Side-chain replacements in a nanobody designed against a Pseudomonas reactive intermediate/imine deaminase

Target, the Pseudomonas reactive intermediate/imine deaminase: MAGNQTGAIQLISTANAAAPGGHYAQAVVHQGVLYVSGQLPIRADGVHSADQSFEVQAAIALDNLVAILGAAGRSTRDLLKVTVYVAGIEHWPAFDQIYARYLGEHRPARAVVPVPALHHGYLIEIEAMALATG

Starting binder, a 114-residue nanobody: QVQLVESGGGLVQVGGSLRLSCVVSGSDISGANVGWYRQAPGKRREMVADIIFGTGIEYAGSVKGRFTISRDNAKKTSYLQMNNVKPEDTGVYYCRLTRDGQYWGQGTQVTVSS

Backbone model:
Amino acid sequence: MAGNQTGAIQLISTANAAAPGGHYAQAVVHQGVLYVSGQLPIRADGVHSADQSFEVQAAIALDNLVAILGAAGRSTRDLLKVTVYVAGIEHWPAFDQIYARYLGEHRPARAVVPVPALHHGYLIEIEAMALATG
Amino acid sequence: QVQLVESGGGLVQVGGSLRLSCVVSGSDISGANVGWYRQAPGKRREMVADIIFGTGIEYAGSVKGRFTISRDNAKKTSYLQMNNVKPEDTGVYYCRLTRDGQYWGQGTQVTVSS
């Protein structure tokens, strides 16, 4: 086997998604699974969007997720599980519309969870798991 | 496979205009986010303009009122019309398509001269 990939934890990093704001990686890979850290609607260039509409925030968070998947050689078609935190359940219908356009016909396991607040006053945060090899 | 090819870059005088084009092959663009990003020497790549499904068009503050993003879904083409260009607009311009994946073009150089 070229390289030792079955026992090691591999870190994933890309300049095309928001840099980590704390003690975590954008994603890690272990035993064929990619674990993507929660993505806030911070653009890859560091610009915050907390004053933007929910729809813009959701698109930025999803763009970050897609960029991280791409850094691992994957796309949304490789998603296994998506967990979405929303500050306000009233955002569910708008999220579902936007989310579907990124996923097309692919339907990973999903939860959308209302929360009292998110860091920096954001309306949405997205974490995910995906296939790491294929 | 999805490929993006930018064209239309070059030298333009301060106050002038330039139109960038991005032709997409291997994917339909009607259901995707399309955008333009730029990178000046020694700086990080920044968003210039995005067309975002469900929310419309977003521009960086530095280009608002001067640049216009558009698309022609039938031609699978995204455009960036750059008017009243300034020296700070100099850089490599990349088109981006995001849907199930994130796809970038090779970049096209825009140089604004006084």

The site was a largely helical surface that combined small nonpolar residues (target Val56, Ala59, Val66 and Ala67) with charged and polar ones (target Asp63, Arg101 and Tyr102). Loops supplied target Asn16, Arg43 and Asp45. The starting nanobody met this surface with its three complementarity-determining regions (CDRs) and part of its framework.

Numbering runs sequentially along each chain and follows no antibody scheme; residues belong to the binder unless labelled as the target's. All structures and binding effects were computed and would need to be confirmed by experiment. Each variant was built on and compared with the running best, initially the starting design.

The first variant, Asp50Gln with Arg99Gly and Gln102Arg, was predicted to bind far more weakly. Asp50 in CDR2 had formed a salt bridge with target Arg43. In CDR3, Arg99 had grazed the target and Gln102 had rested against target Ala67. No reliable binding arrangement emerged for the variant. Neutralizing Asp50 may have been costly, but its effect could not be separated from the other replacements.

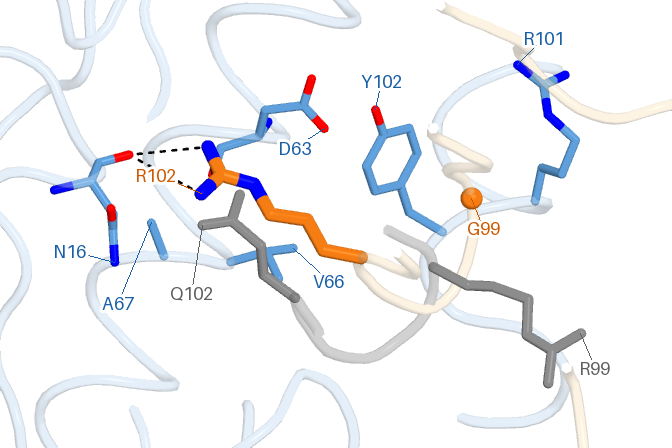
Gln102Arg and Arg99Gly near target Asp63, Val66, Ala67 and Arg101, with old side chains in gray, new ones in orange and target residues in blue. In every panel, a dashed line is a polar contact in that particular model; the discussion ignores those that don't recur across predictions.

Gln102Ile alone greatly decreased predicted affinity. The contact with target Ala67 might have seemed suited to a nonpolar residue, yet the complex could no longer be modelled with confidence. Isoleucine branches next to the backbone and may have fitted poorly where the more flexible glutamine had been accommodated.

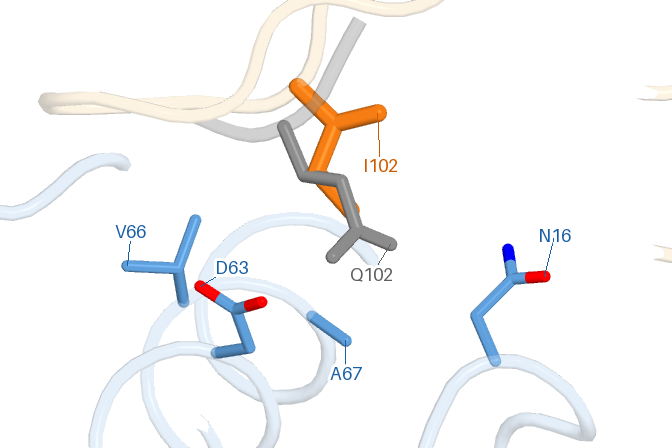
Gln102Ile near target Asn16, Asp63, Val66 and Ala67.

Pairing Asp50Gln with Gln102Ile also left predicted binding far below that of the starting design. The residues facing target Arg43 and Ala67 were both altered, and the nanobody's placement was again uncertain. Because Gln102Ile had done this by itself, the variant revealed little about Asp50Gln.

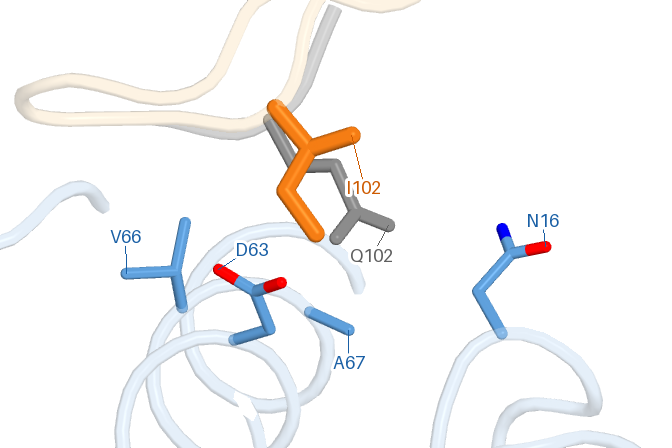
Gln102Ile, from the variant that also carried Asp50Gln, beside target Asp63, Val66 and Ala67.

With Gly31Asn, Ile52Ser and Glu58Lys, predicted binding was sharply reduced. The backbone of Gly31 in CDR1 had hydrogen-bonded to target Arg101, while Ile52 and Glu58 in CDR2 had lain against target Ala59 and Val56, respectively. No dependable model of the new contacts was obtained. Serine offered less nonpolar surface and lysine brought positive charge toward target Arg43, so either could have contributed.

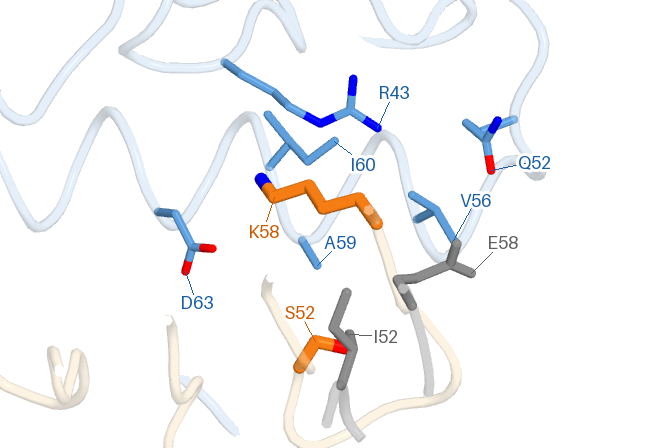
Glu58Lys and Ile52Ser near target Arg43, Val56, Ala59 and Asp63.

Gly31Glu with Thr98Val left predicted binding essentially unchanged. Glu31 made only marginal contact with target Arg101, and the backbone hydrogen bond to that arginine now came from Phe53. In CDR3, Thr98 had contacted target Asp63 and Val66, whereas the similarly sized valine contacted target Asp63 and Tyr102. The contacts appeared to have been exchanged without net gain, and the starting design was retained.

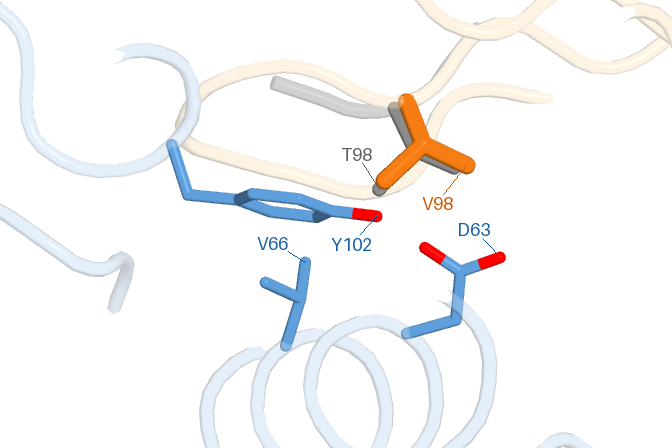
Thr98Val among target Asp63, Val66 and Tyr102.

The variant carrying Ala32Val and Arg99Ile was predicted to bind more weakly. Position 32 in CDR1 had no stable contact with the target in either form. Ile99 brushed target Val66 and Tyr102, as the arginine had, but no longer reached target Arg101. Elsewhere, Asp100 gained contact with target Ser75, framework Trp104 lost contact with target Asn16, and framework Glu46 approached the like-charged target Asp45. These shifts suggested an indirect effect on how the nanobody sat.

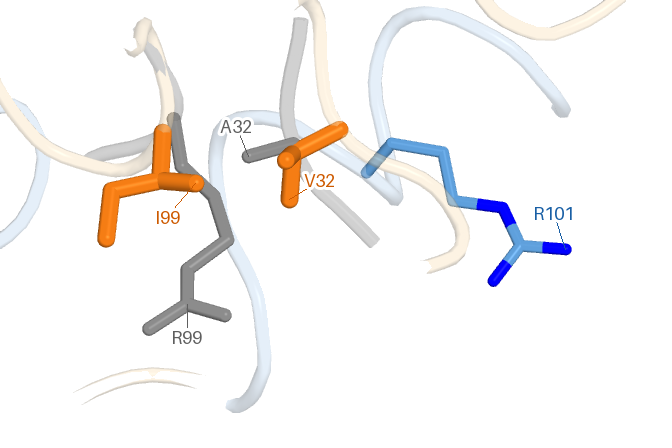
Arg99Ile and Ala32Val, shown with target Arg101.

Predicted affinity increased with Ile52Leu and Phe53Ala, both in CDR2. Isoleucine had contacted target Ala59, and leucine extended this to target Val56. The Phe53 ring had lain against target Arg101, whereas Ala53 formed a backbone hydrogen bond with it. Glu46 also came into contact with target Asp45, despite their like charges. Leucine may have covered the nonpolar patch better while the smaller alanine let the loop settle, although neither was tested alone. This variant became the running best.

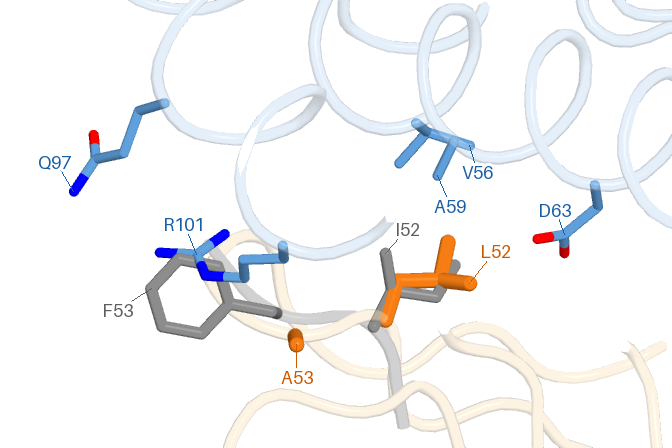
Ile52Leu and Phe53Ala with target Val56, Ala59 and Arg101.

The conservative replacement Asp50Glu produced a large decrease in predicted affinity. Like aspartate, glutamate formed a salt bridge with target Arg43 and sat close to the negatively charged target Asp63. Only the contact between Glu46 and target Asp45 was lost, so the contacts did not explain the size of the effect. The additional methylene group may have been hard to accommodate between the two charged target residues.

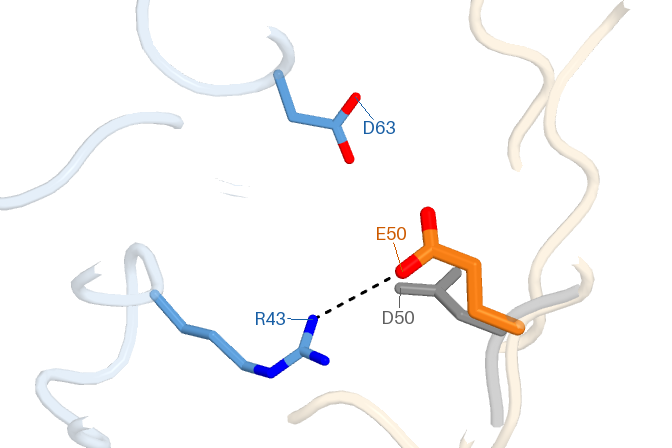
Asp50Glu with target Arg43 and Asp63.

Arg96His, in CDR3, was predicted to bind much more weakly. Arginine had formed a salt bridge with target Asp63, and with histidine no convincing complex was found. Histidine is shorter and mostly uncharged at neutral pH, which probably made it a poor partner for the carboxylate.

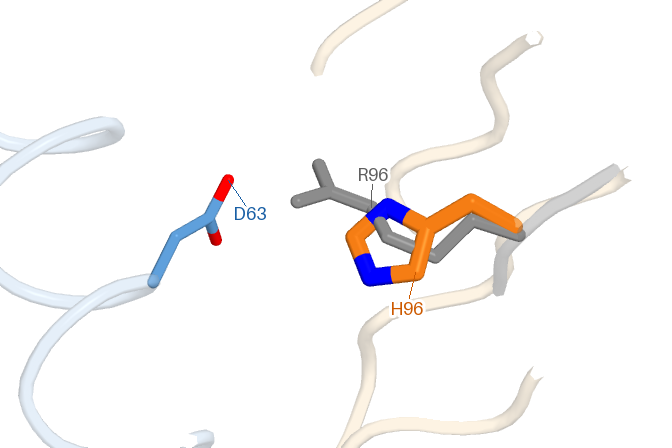
Arg96His beside target Asp63, with the variant laid onto the earlier design's pose.

With Arg96Lys, predicted binding was about the same as that of the running best. Lysine preserved the salt bridge with target Asp63. Glu46 lost its contact with target Asp45, and Asp50 was no longer close to target Asp63. Together with the histidine result, this suggested that a long, positively charged side chain mattered more than arginine specifically. The running best kept Arg96.

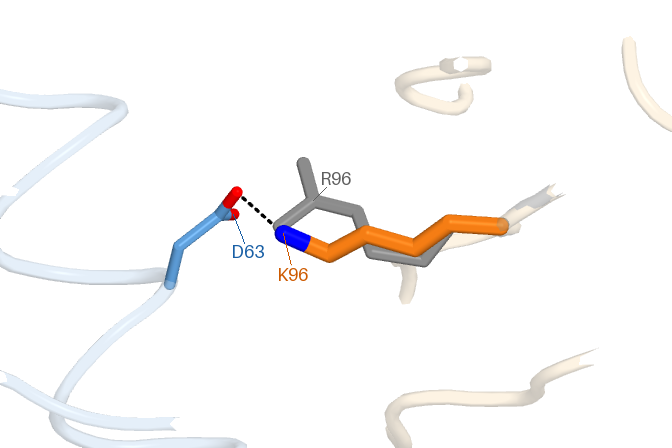
Arg96Lys beside target Asp63.

Gly31Lys made no appreciable difference to predicted affinity and was not carried forward. In the running best, Gly31 only skimmed target Arg101, and lysine did the same. The flexible side chain could presumably keep its positive charge away from the arginine.

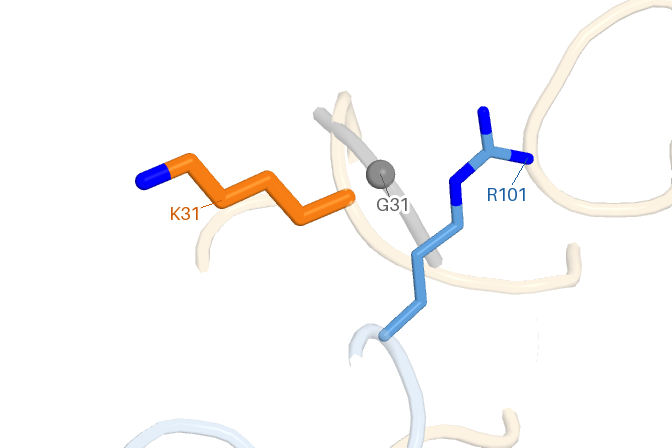
Gly31Lys near target Arg101.

The combination of Gly31Glu, Gly101Ala and Gln102Met was predicted to bind more tightly and became the running best. Glu31 now formed a salt bridge with target Arg101, which it had not done alongside Thr98Val and the original CDR2. Ala101 in CDR3 remained, like glycine, at the fringe of target Val66 and Ser75. Met102 kept the contact with target Ala67 and added one with target Asp63, perhaps because its unbranched chain could follow the surface as isoleucine could not. Thr98 lost contact with target Tyr102, while Glu46 and Asp50 moved clear of like charges on target Asp45 and Asp63. The gain could not be assigned to any single replacement.

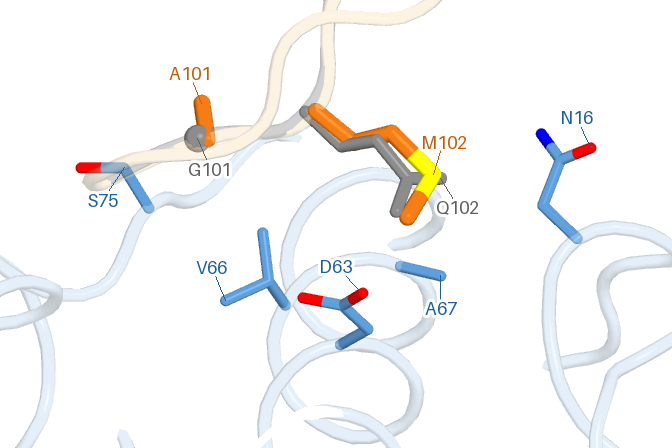
Gln102Met and Gly101Ala near target Asp63, Val66, Ala67 and Ser75.

Predicted binding was reduced by Asp50Tyr, Asp100Ser and Met102Ser together. Tyr50 gave up the salt bridge with target Arg43, instead contacting target Ala59 and hydrogen-bonding to target Asp63. Ser100 in CDR3 kept the backbone hydrogen bond with target Thr76 but lacked the salt bridge that Asp100 had made with target Arg77. Ser102 lost methionine's contacts and only grazed target Val66.

The changes spread further: Arg96 lost its salt bridge to target Asp63, and Asn33 its hydrogen bond to the same residue. New interactions, including a salt bridge between Glu58 and target Arg43, apparently did not compensate.

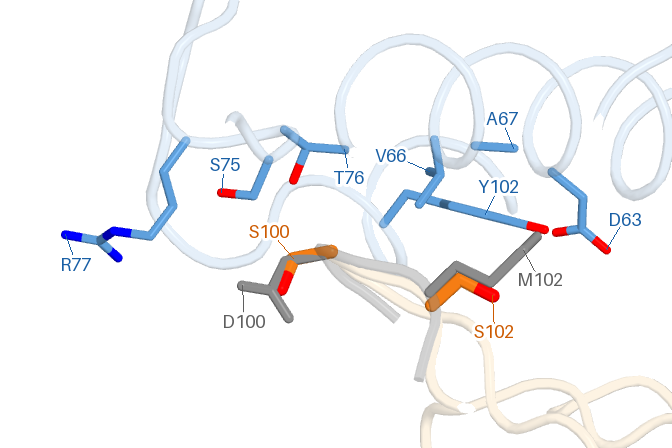
Asp100Ser and Met102Ser near target Val66, Ala67, Thr76 and Arg77.

Gly54Lys, in CDR2, left predicted affinity effectively level. Glycine had scarcely reached target Arg101, whereas lysine lay against it, and framework Arg44 gained contact with target Asp45. Any benefit of the added contact may have been offset by bringing positive charges together. The replacement was not retained.

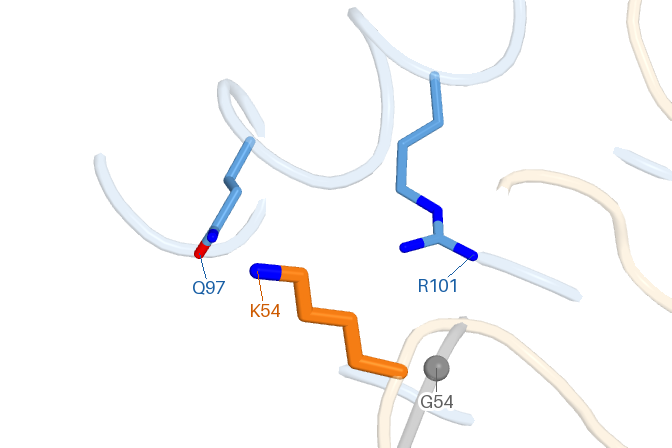
Gly54Lys near target Gln97 and Arg101.

A variant with Leu52Phe, Gly56Ile and Ala101Pro was predicted to bind far more weakly. Leu52 had rested on target Ala59 and Ile60, Gly56 in CDR2 had made no persistent contact, and Ala101 had been peripheral. The variant could not be placed reliably on the target. Phenylalanine may have been too bulky, and replacing a glycine or introducing a proline could have distorted either loop.

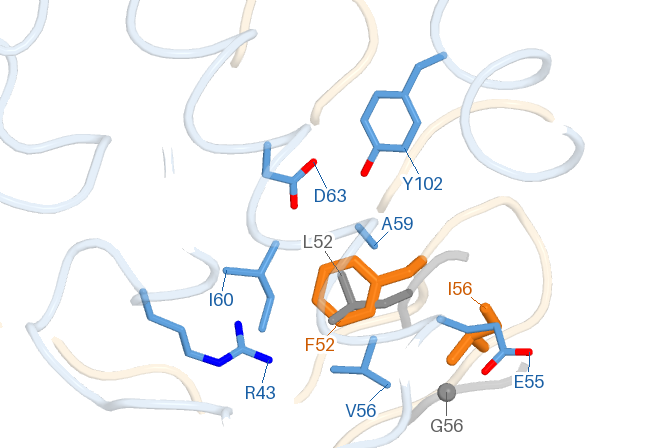
Leu52Phe and Gly56Ile near target Glu55, Val56, Ala59 and Ile60.

Thr55Ile, in CDR2, improved predicted binding and became the running best. Threonine had only brushed target Glu55, whereas isoleucine fitted against both target Glu55 and Ile98. Arg44 also gained contact with target Asp45, and Asp50 again lay near target Asp63. The benefit of this single replacement probably came from the larger nonpolar side chain, which could cover target Ile98 and the aliphatic part of target Glu55.

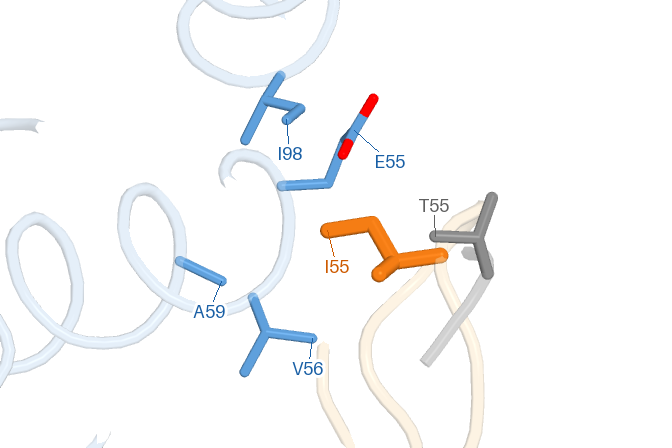
Thr55Ile among target Glu55, Val56, Ala59 and Ile98.

That variant was the best overall and carried Gly31Glu, Ile52Leu, Phe53Ala, Thr55Ile, Gly101Ala and Gln102Met. Its interface was modelled with confidence, and it was predicted to bind much more tightly than the starting design.

Final binder: QVQLVESGGGLVQVGGSLRLSCVVSGSDISEANVGWYRQAPGKRREMVADILAGIGIEYAGSVKGRFTISRDNAKKTSYLQMNNVKPEDTGVYYCRLTRDAMYWGQGTQVTVSS

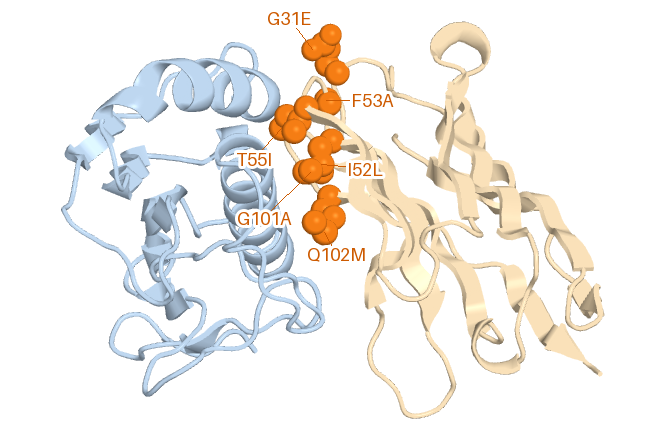
The final complex, with the target in pale blue, the binder in pale orange and the side chains that differ from the start as orange spheres.

Overall, the predictions favored complementary charges combined with aliphatic side chains of suitable shape. The clearest preferences were for arginine or lysine at position 96, opposite target Asp63, and aspartate at position 50, opposite target Arg43. The best design also paired Glu31 with target Arg101 and Asp100 with target Arg77, although neither salt bridge was tested in isolation. Asn33 hydrogen-bonded to target Asp63 and Tyr102, and the backbones of Ala53 and Asp100 bonded to target Arg101 and Thr76, respectively.

For nonpolar contact, the predictions favored isoleucine at position 55 against target Glu55 and Ile98. With less certainty, because they came in combinations, they favored leucine at 52 over target Val56 and Ala59, a small residue at 53, and flexible methionine at 102 over target Asp63 and Ala67. They argued against glutamate at 50, histidine at 96 and isoleucine at 102, each of which alone greatly reduced predicted binding. Serine or phenylalanine at 52 appeared only in combinations predicted to bind far more weakly, and lysine at 31 or 54 offered no predicted advantage.